# Mutating a nanobody against arsenate reductase

The target is arsenate reductase from Pseudomonadota: MSYTILHNPNCSTSRKGLDLLKEAGVEPEVRKYMNATERLSVEELKDIAKMMGGVSPRAFMRAKDAPAAGIDADSSDEAIFEAMAENPKLIQRPIGIKGKKAVLGRPPEDLLKLV

The starting binder is a 126-residue nanobody: QVQLQESGGGLVAAGGSLRLSCAASGNISGILMTGWYRQAPGKERELVASIWINGYLKYADSVKGRFTISRDNAKNTVYLAMASLKPEDTAVYYCAAIDVGLLPPGTTIDGLITYWGQGTQVTVSS

Co-folded model of the target and the binder:
């Protein structure tokens, strides 16, 4: 099974995570989800939450970007998934995906949990 | 917790061969990488060879073609076969492992080492 990293090249944590994977001999597929042609759908985001163990999308949401995306403490999971699909900046990165498992790379060495 | 037990060190003439063993015991289900590091007198400890759970192997440039790392999963043992030994290979050799369940903070592989063995001396006479 291949390793996919949901990557933002402008994020130092995302770059560190990618470097760690390469040092472990993993050449992941890189999905630059901020690019218009590589954005994550609501369906893909729900799959990621399931692969993390059935978590709320809040587990991989950037809290500081939530107000601009219209998300508050009362927002439903569905509203957050929709906001992430429309506003990819809301998604916390990096995210590692391998097989049926996903992990948030915060701290970046957590990406090694799927190697 | 994991215990690493090295064996196989000793005195050997230049050009000779030696095989180090690192037997792992305890809760080894989270071991992501096992590697050999060495420290010569007055020098910093350096990676010699490592083997990752996905089968990826890494060697220091100074030992490529002479040393071979391998793993026996039935015995939970990682080996370092050292051939064409040189006096410059004289060092204490340490077994090291990364445990995915106990990742320390860090962004380098060396900084993620979770367990160290006590070391075994390798001395190569000229």
């Amino acid at each position: 099974m291949s390793y996919t990293i949901l990557h933002n090249p402008n994020c130092s944590t995302s770059r560190k995570g990618l470097d760690l994977l390469k040092e472990a001999g993993v050449e992941p597929e890189v999905r630059k989800y901020m690019n218009a042609t590589e954005r994550l759908s609501v369906e893909e985001l729900k799959d990621i939450a399931k692969m993390m163990g059935g978590v709320s999308p809040r587990a991989f949401m950037r809290a500081k970007d939530a107000p601009a995306a219209g998300i508050d403490a009362d927002s439903s999971d569905e509203a957050i998934f929709e906001a992430m699909a429309e506003n990819p900046k809301l998604i916390q990165r990096p995210i590692g995906i391998k097989g049926k498992k996903a992990v948030l790379g915060r701290p970046p060495e957590d990406l090694l949990k799927l190697v | 917790q994991v215990q690493l037990q090295e064996s196989g060190g000793g005195l050997v003439a230049a050009g000779g061969s030696l095989r180090l063993s690192c037997a792992a015991s305890g809760n080894i289900s989270g071991i992501l990488m096992t590697g050999w590091y060495r420290q010569a007198p007055g020098k910093e400890r350096e990676l010699v060879a490592s083997i990752w759970i996905n089968g990826y192997l890494k060697y220091a440039d100074s030992v490529k073609g002479r040393f071979t790392i391998s793993r026996d999963n039935a015995k939970n043992t990682v080996y370092l076969a050292m051939a064409s030994l040189k006096p410059e290979d004289t060092a204490v050799y340490y077994c090291a492992a990364i445990d995915v369940g106990l990742l320390p903070p860090g962004t380098t592989i060396d900084g993620l080492i979770t367990y160290w063995g006590q070391g075994t001396q390798v001395t190569v006479s000229s």

The site combines helical target residues (L20, E23, A24, E109, D110, L112, K113) with loop residues (G25, V26, V115), mixing nonpolar surface with charges. At the start, the nanobody's CDR1 loop meets target L112 and V115, CDR2 meets A24, G25 and V115, and CDR3 reaches K16, E23, E109 and K113.

Numbering runs sequentially along each chain, with no antibody scheme, and every mutation is in the binder. All structures and binding effects here are computed predictions, not laboratory measurements.

1. What does G106A do in CDR3? Prediction: The modelled interaction gets stronger, and the mutation is kept. The glycine backbone hydrogen-bonds to target E109, whereas the alanine at this stage only grazes target L20 and E109. These contacts do not explain the gain, though alanine may help by restricting the loop's flexibility.

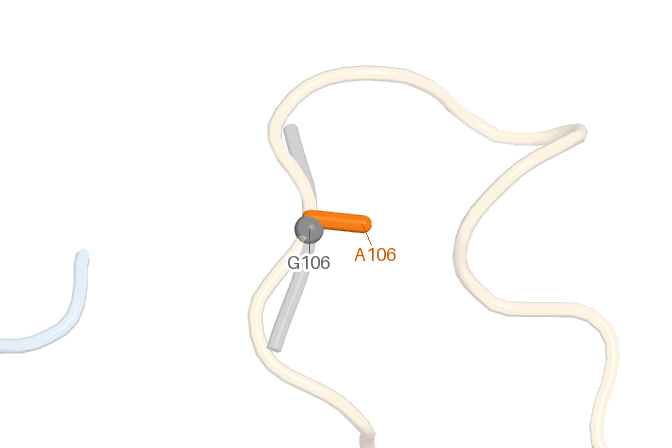
G106A, with no target residue near enough to draw; close-ups show the old side chain in gray, the new in orange and target residues in blue. These views use one predicted model apiece and draw its polar contacts as dashes; some don't hold up in repeat predictions, and the text doesn't count them.

2. How does the nearby P104R fare? Prediction: This candidate strengthens the modelled interaction and becomes the best design so far. Proline and arginine both just brush target E109. A positive charge near that acidic residue may help from a distance, but no salt bridge appears.

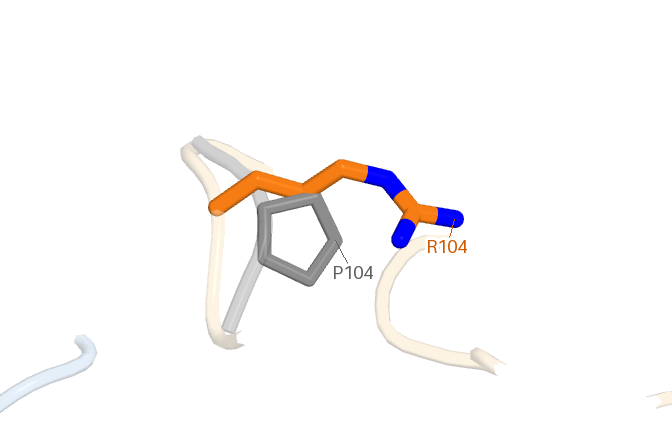
P104R, with no target residue close enough to show.

3. What happens when I53F in CDR2 is paired with R104I? Prediction: The modelled interaction gets much weaker, and neither is kept. Beforehand, binder I53 rests against target V115 and binder R104 skims target E109; afterward, the nanobody cannot be placed reliably. The bulkier ring, the lost charge or both could be responsible.

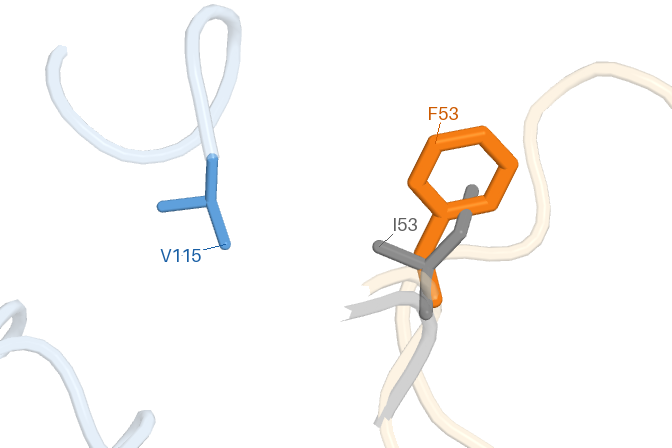
I53F beside target V115.

4. What about L103S together with L112Y, both in CDR3? Prediction: A much weaker modelled interaction rules out the pair. Both positions still contact target E109, the tyrosine also reaches target K16 and L20, and binder K58 gains a salt bridge to target E23. However, binder L32 loses target V115. Added contacts need not mean a better fit, and this candidate cannot separate the two mutations.

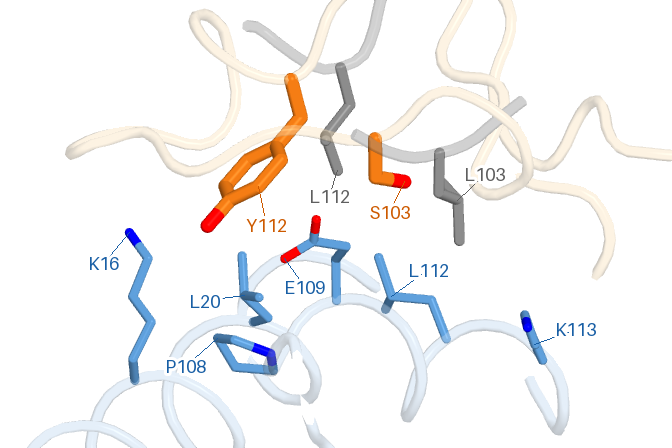
L112Y and L103S with target K16, L20, P108, E109, L112 and K113.

5. What follows from N54S in CDR2? Prediction: The modelled interaction weakens, so N54 stays. Asparagine hydrogen-bonds to the backbone of target A24 and lies against target V115. Serine holds no lasting contact, and neighbouring binder I53 loses V115 too. Although still polar, serine is probably too short to reach the same partners.

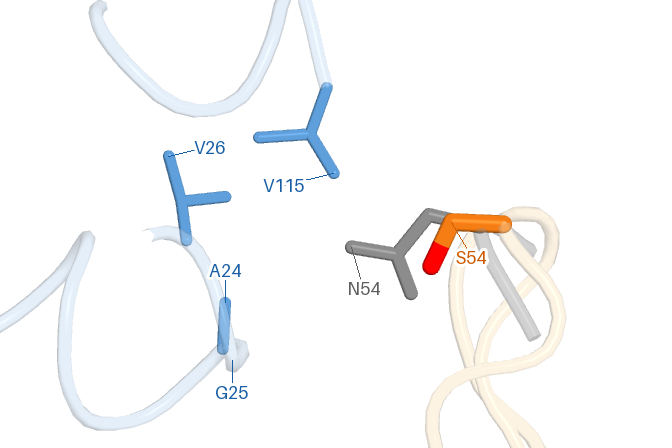
N54S with target A24, G25, V26 and V115.

6. How does N54L do at the same position? Prediction: It makes the modelled interaction much weaker and is dropped. The asparagine's contacts with target A24 and V115 give way to an uncertain binding arrangement. Leucine is similar in size, but its side chain cannot hydrogen-bond. Together with serine, it suggests this position needs both reach and polarity.

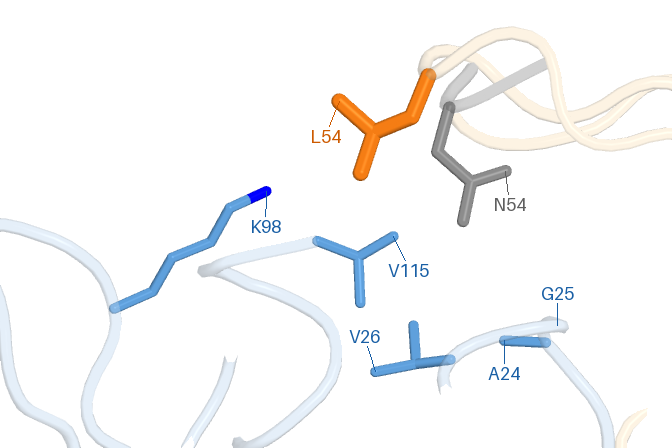
N54L with target A24, G25, V26, K98 and V115.

7. What comes of combining W52I in CDR2 with I109L in CDR3? Prediction: The modelled interaction grows stronger, and both carry forward. Isoleucine keeps the tryptophan's contact with target A24. Binder I109 lies against target E23 alone, while L109 also meets target A24 and L112 and makes a backbone hydrogen bond to E23. Elsewhere, binder V100 gains target L112, and binder L103 gains target K113. This suggests a snugger fit, though neither mutation can take the credit alone.

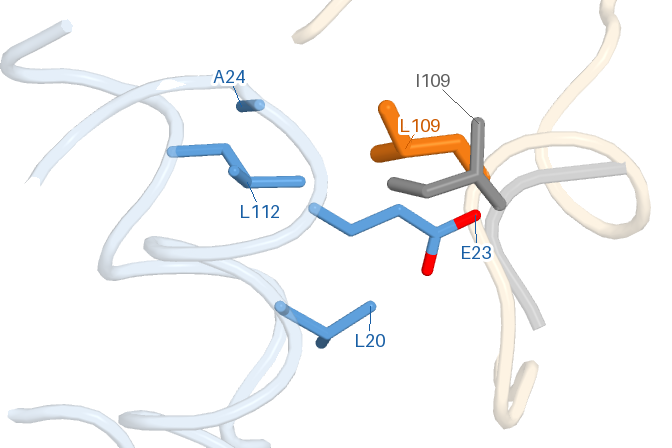
I109L with target L20, E23, A24 and L112.

8. What does a charge at position 52, I52E, do? Prediction: The modelled interaction becomes far weaker, and I52 remains. Isoleucine sits against target A24, but with glutamate no dependable pose emerges. An acidic group is plausibly a poor match for nonpolar A24, especially beside the target's own negative E23.

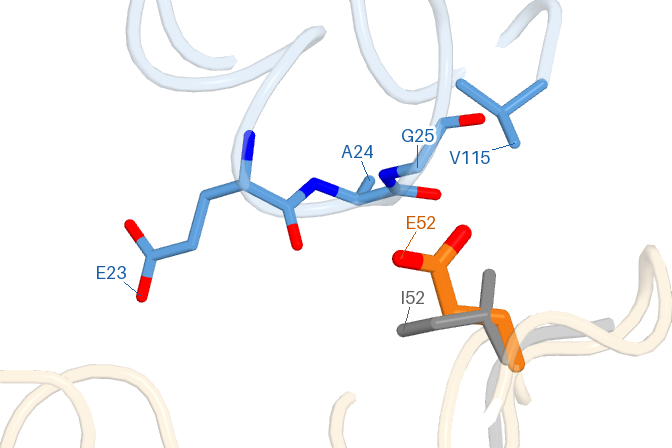
I52E laid onto the earlier design's pose, with target E23, A24, G25 and V115.

9. And I52L combined with T114D in CDR3? Prediction: Together they greatly weaken the modelled interaction, so both are discarded. In the best design so far, I52 touches target A24 and T114 has no stable target contact; this candidate's placement is unresolved. Leucine's different branching or the added negative charge could matter, and the two cannot be told apart here.

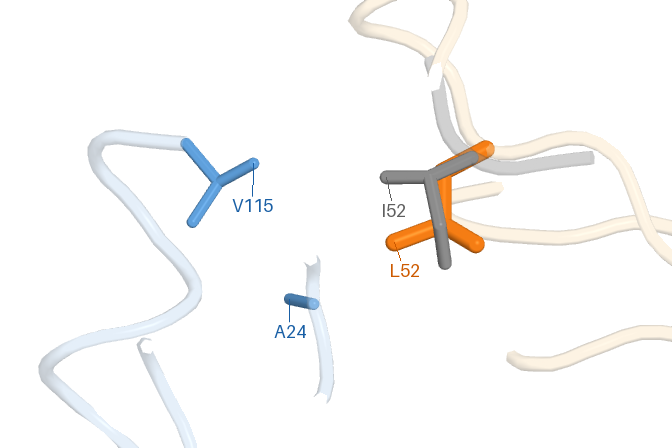
I52L with target A24 and V115.

10. How does L112Y behave by itself? Prediction: The modelled interaction is much weaker, and the leucine stays. Binder L112 leans on target E109, whereas the tyrosine candidate has no trustworthy pose. Both candidates carrying this tyrosine fare poorly, suggesting that its larger ring is hard to accommodate.

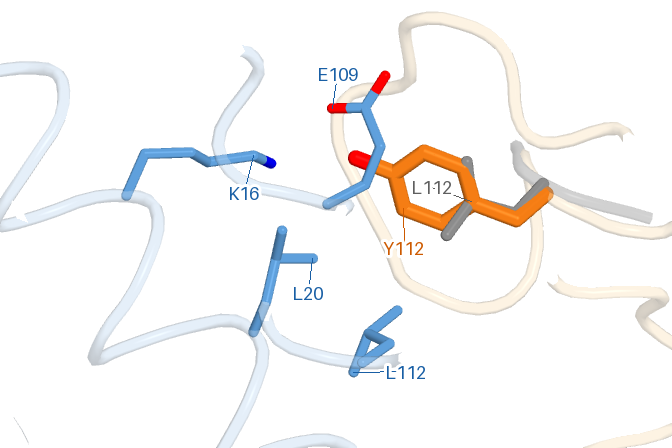
Binder L112Y with target K16, L20, E109 and L112.

11. What is the effect of R104L? Prediction: It sharply weakens the modelled interaction and is not kept. Arginine hardly touches target E109, yet with leucine the whole pose becomes uncertain. Arginine outperforms both proline and leucine, and the candidate with isoleucine also loses, consistent with a preference for positive charge or polarity here.

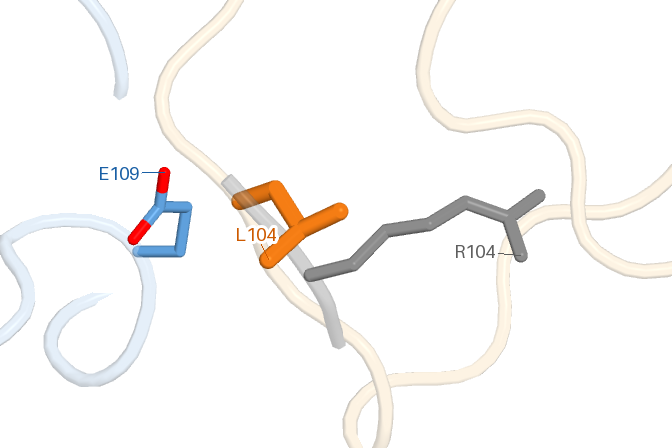
R104L laid onto the earlier design's pose, with target E109.

12. Next door, what does P105N change? Prediction: The modelled interaction gets far weaker, leaving P105 in place. Proline makes only glancing contact with target E109, and the asparagine candidate cannot be positioned with confidence. So light a contact explains little; proline's ring may instead hold CDR3 in shape.

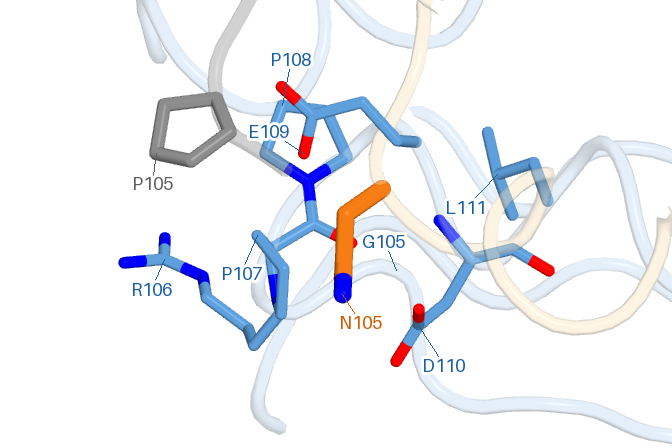
P105N laid onto the earlier design's pose, with target G105, R106, P107, P108, E109, D110 and L111.

13. How does CDR3 respond to D110I? Prediction: The result is a much weaker modelled interaction, and the aspartate is retained. Binder D110 only grazes target E23, and isoleucine finds no steady partner. Its neighbour, binder L109, loses contact with target A24 and L112, so the aspartate may help position that leucine.

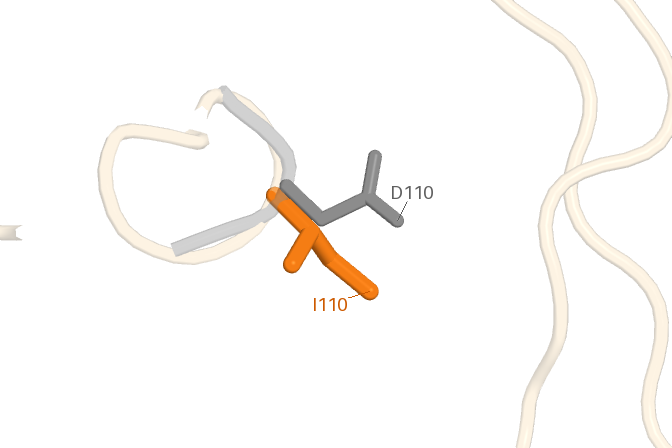
D110I, with no target residue near enough to appear.

14. What happens with K58N in CDR2? Prediction: The modelled interaction weakens greatly, and K58 stays. In the best design so far, this lysine forms a salt bridge with target E23. Asparagine instead meets target P107, with the nanobody in a different pose. The charge pair probably helps set the binder's orientation.

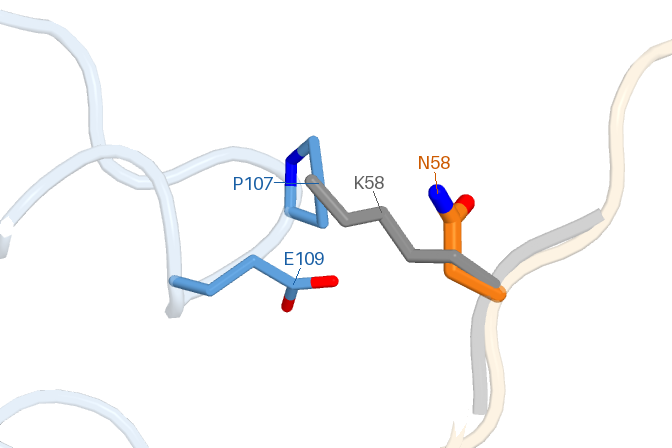
K58N with the old binder laid onto the new pose, showing target P107 and E109.

15. Where does I53G lead? Prediction: The modelled interaction turns much weaker, and the mutation is dropped. Isoleucine nestles against target V115, while the glycine candidate has no reliable placement. Removing the side chain likely costs that nonpolar contact and may also loosen CDR2.

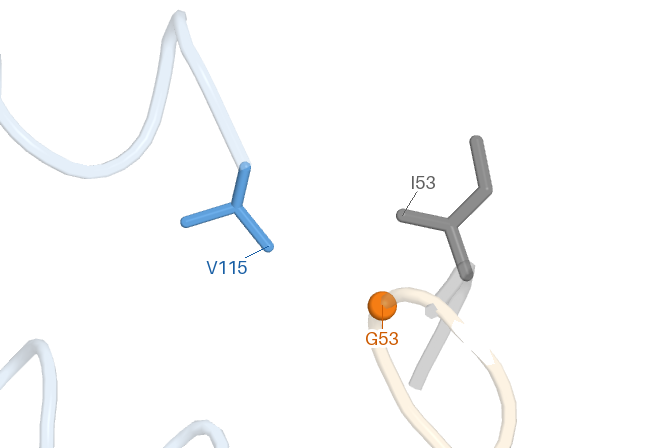
I53G laid onto the earlier design's pose, with target V115.

The best design overall is candidate 7, carrying W52I, P104R, G106A and I109L: QVQLQESGGGLVAAGGSLRLSCAASGNISGILMTGWYRQAPGKERELVASIIINGYLKYADSVKGRFTISRDNAKNTVYLAMASLKPEDTAVYYCAAIDVGLLRPATTLDGLITYWGQGTQVTVSS

Its modelled interaction is much stronger than the starting design's, and its interface is predicted with confidence.

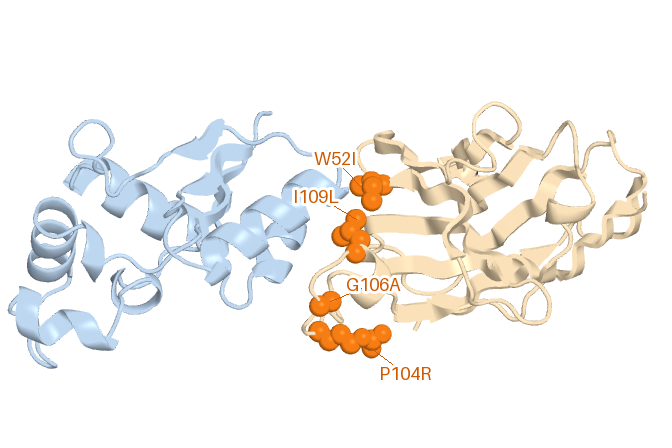
The whole final complex, with the target pale blue, the binder pale orange and side chains that differ from the start as orange spheres.

What does this target want from a binder? The predictions favor nonpolar side chains over target A24, L112 and V115, supplied by binder L32, I52, I53, V100 and L109, with binder Y56 covering target A24 and G25. Binder L103 and L112 lie against target E109, while binder V100 and L103 meet target K113.

They also favor specific polar anchors: binder N54 for the backbone of target A24, and positive K58 for target E23. In the final model, binder A106 and L109 add backbone hydrogen bonds to target E109 and E23, respectively. Binder R104, P105 and D110 are worth keeping despite little direct contact, perhaps for charge and loop shape.

In the binder, the predictions argue against glutamate at 52, glycine at 53, serine or leucine at 54 and asparagine at 58 or 105, along with greasy replacements at 104 or 110 and tyrosine at 112.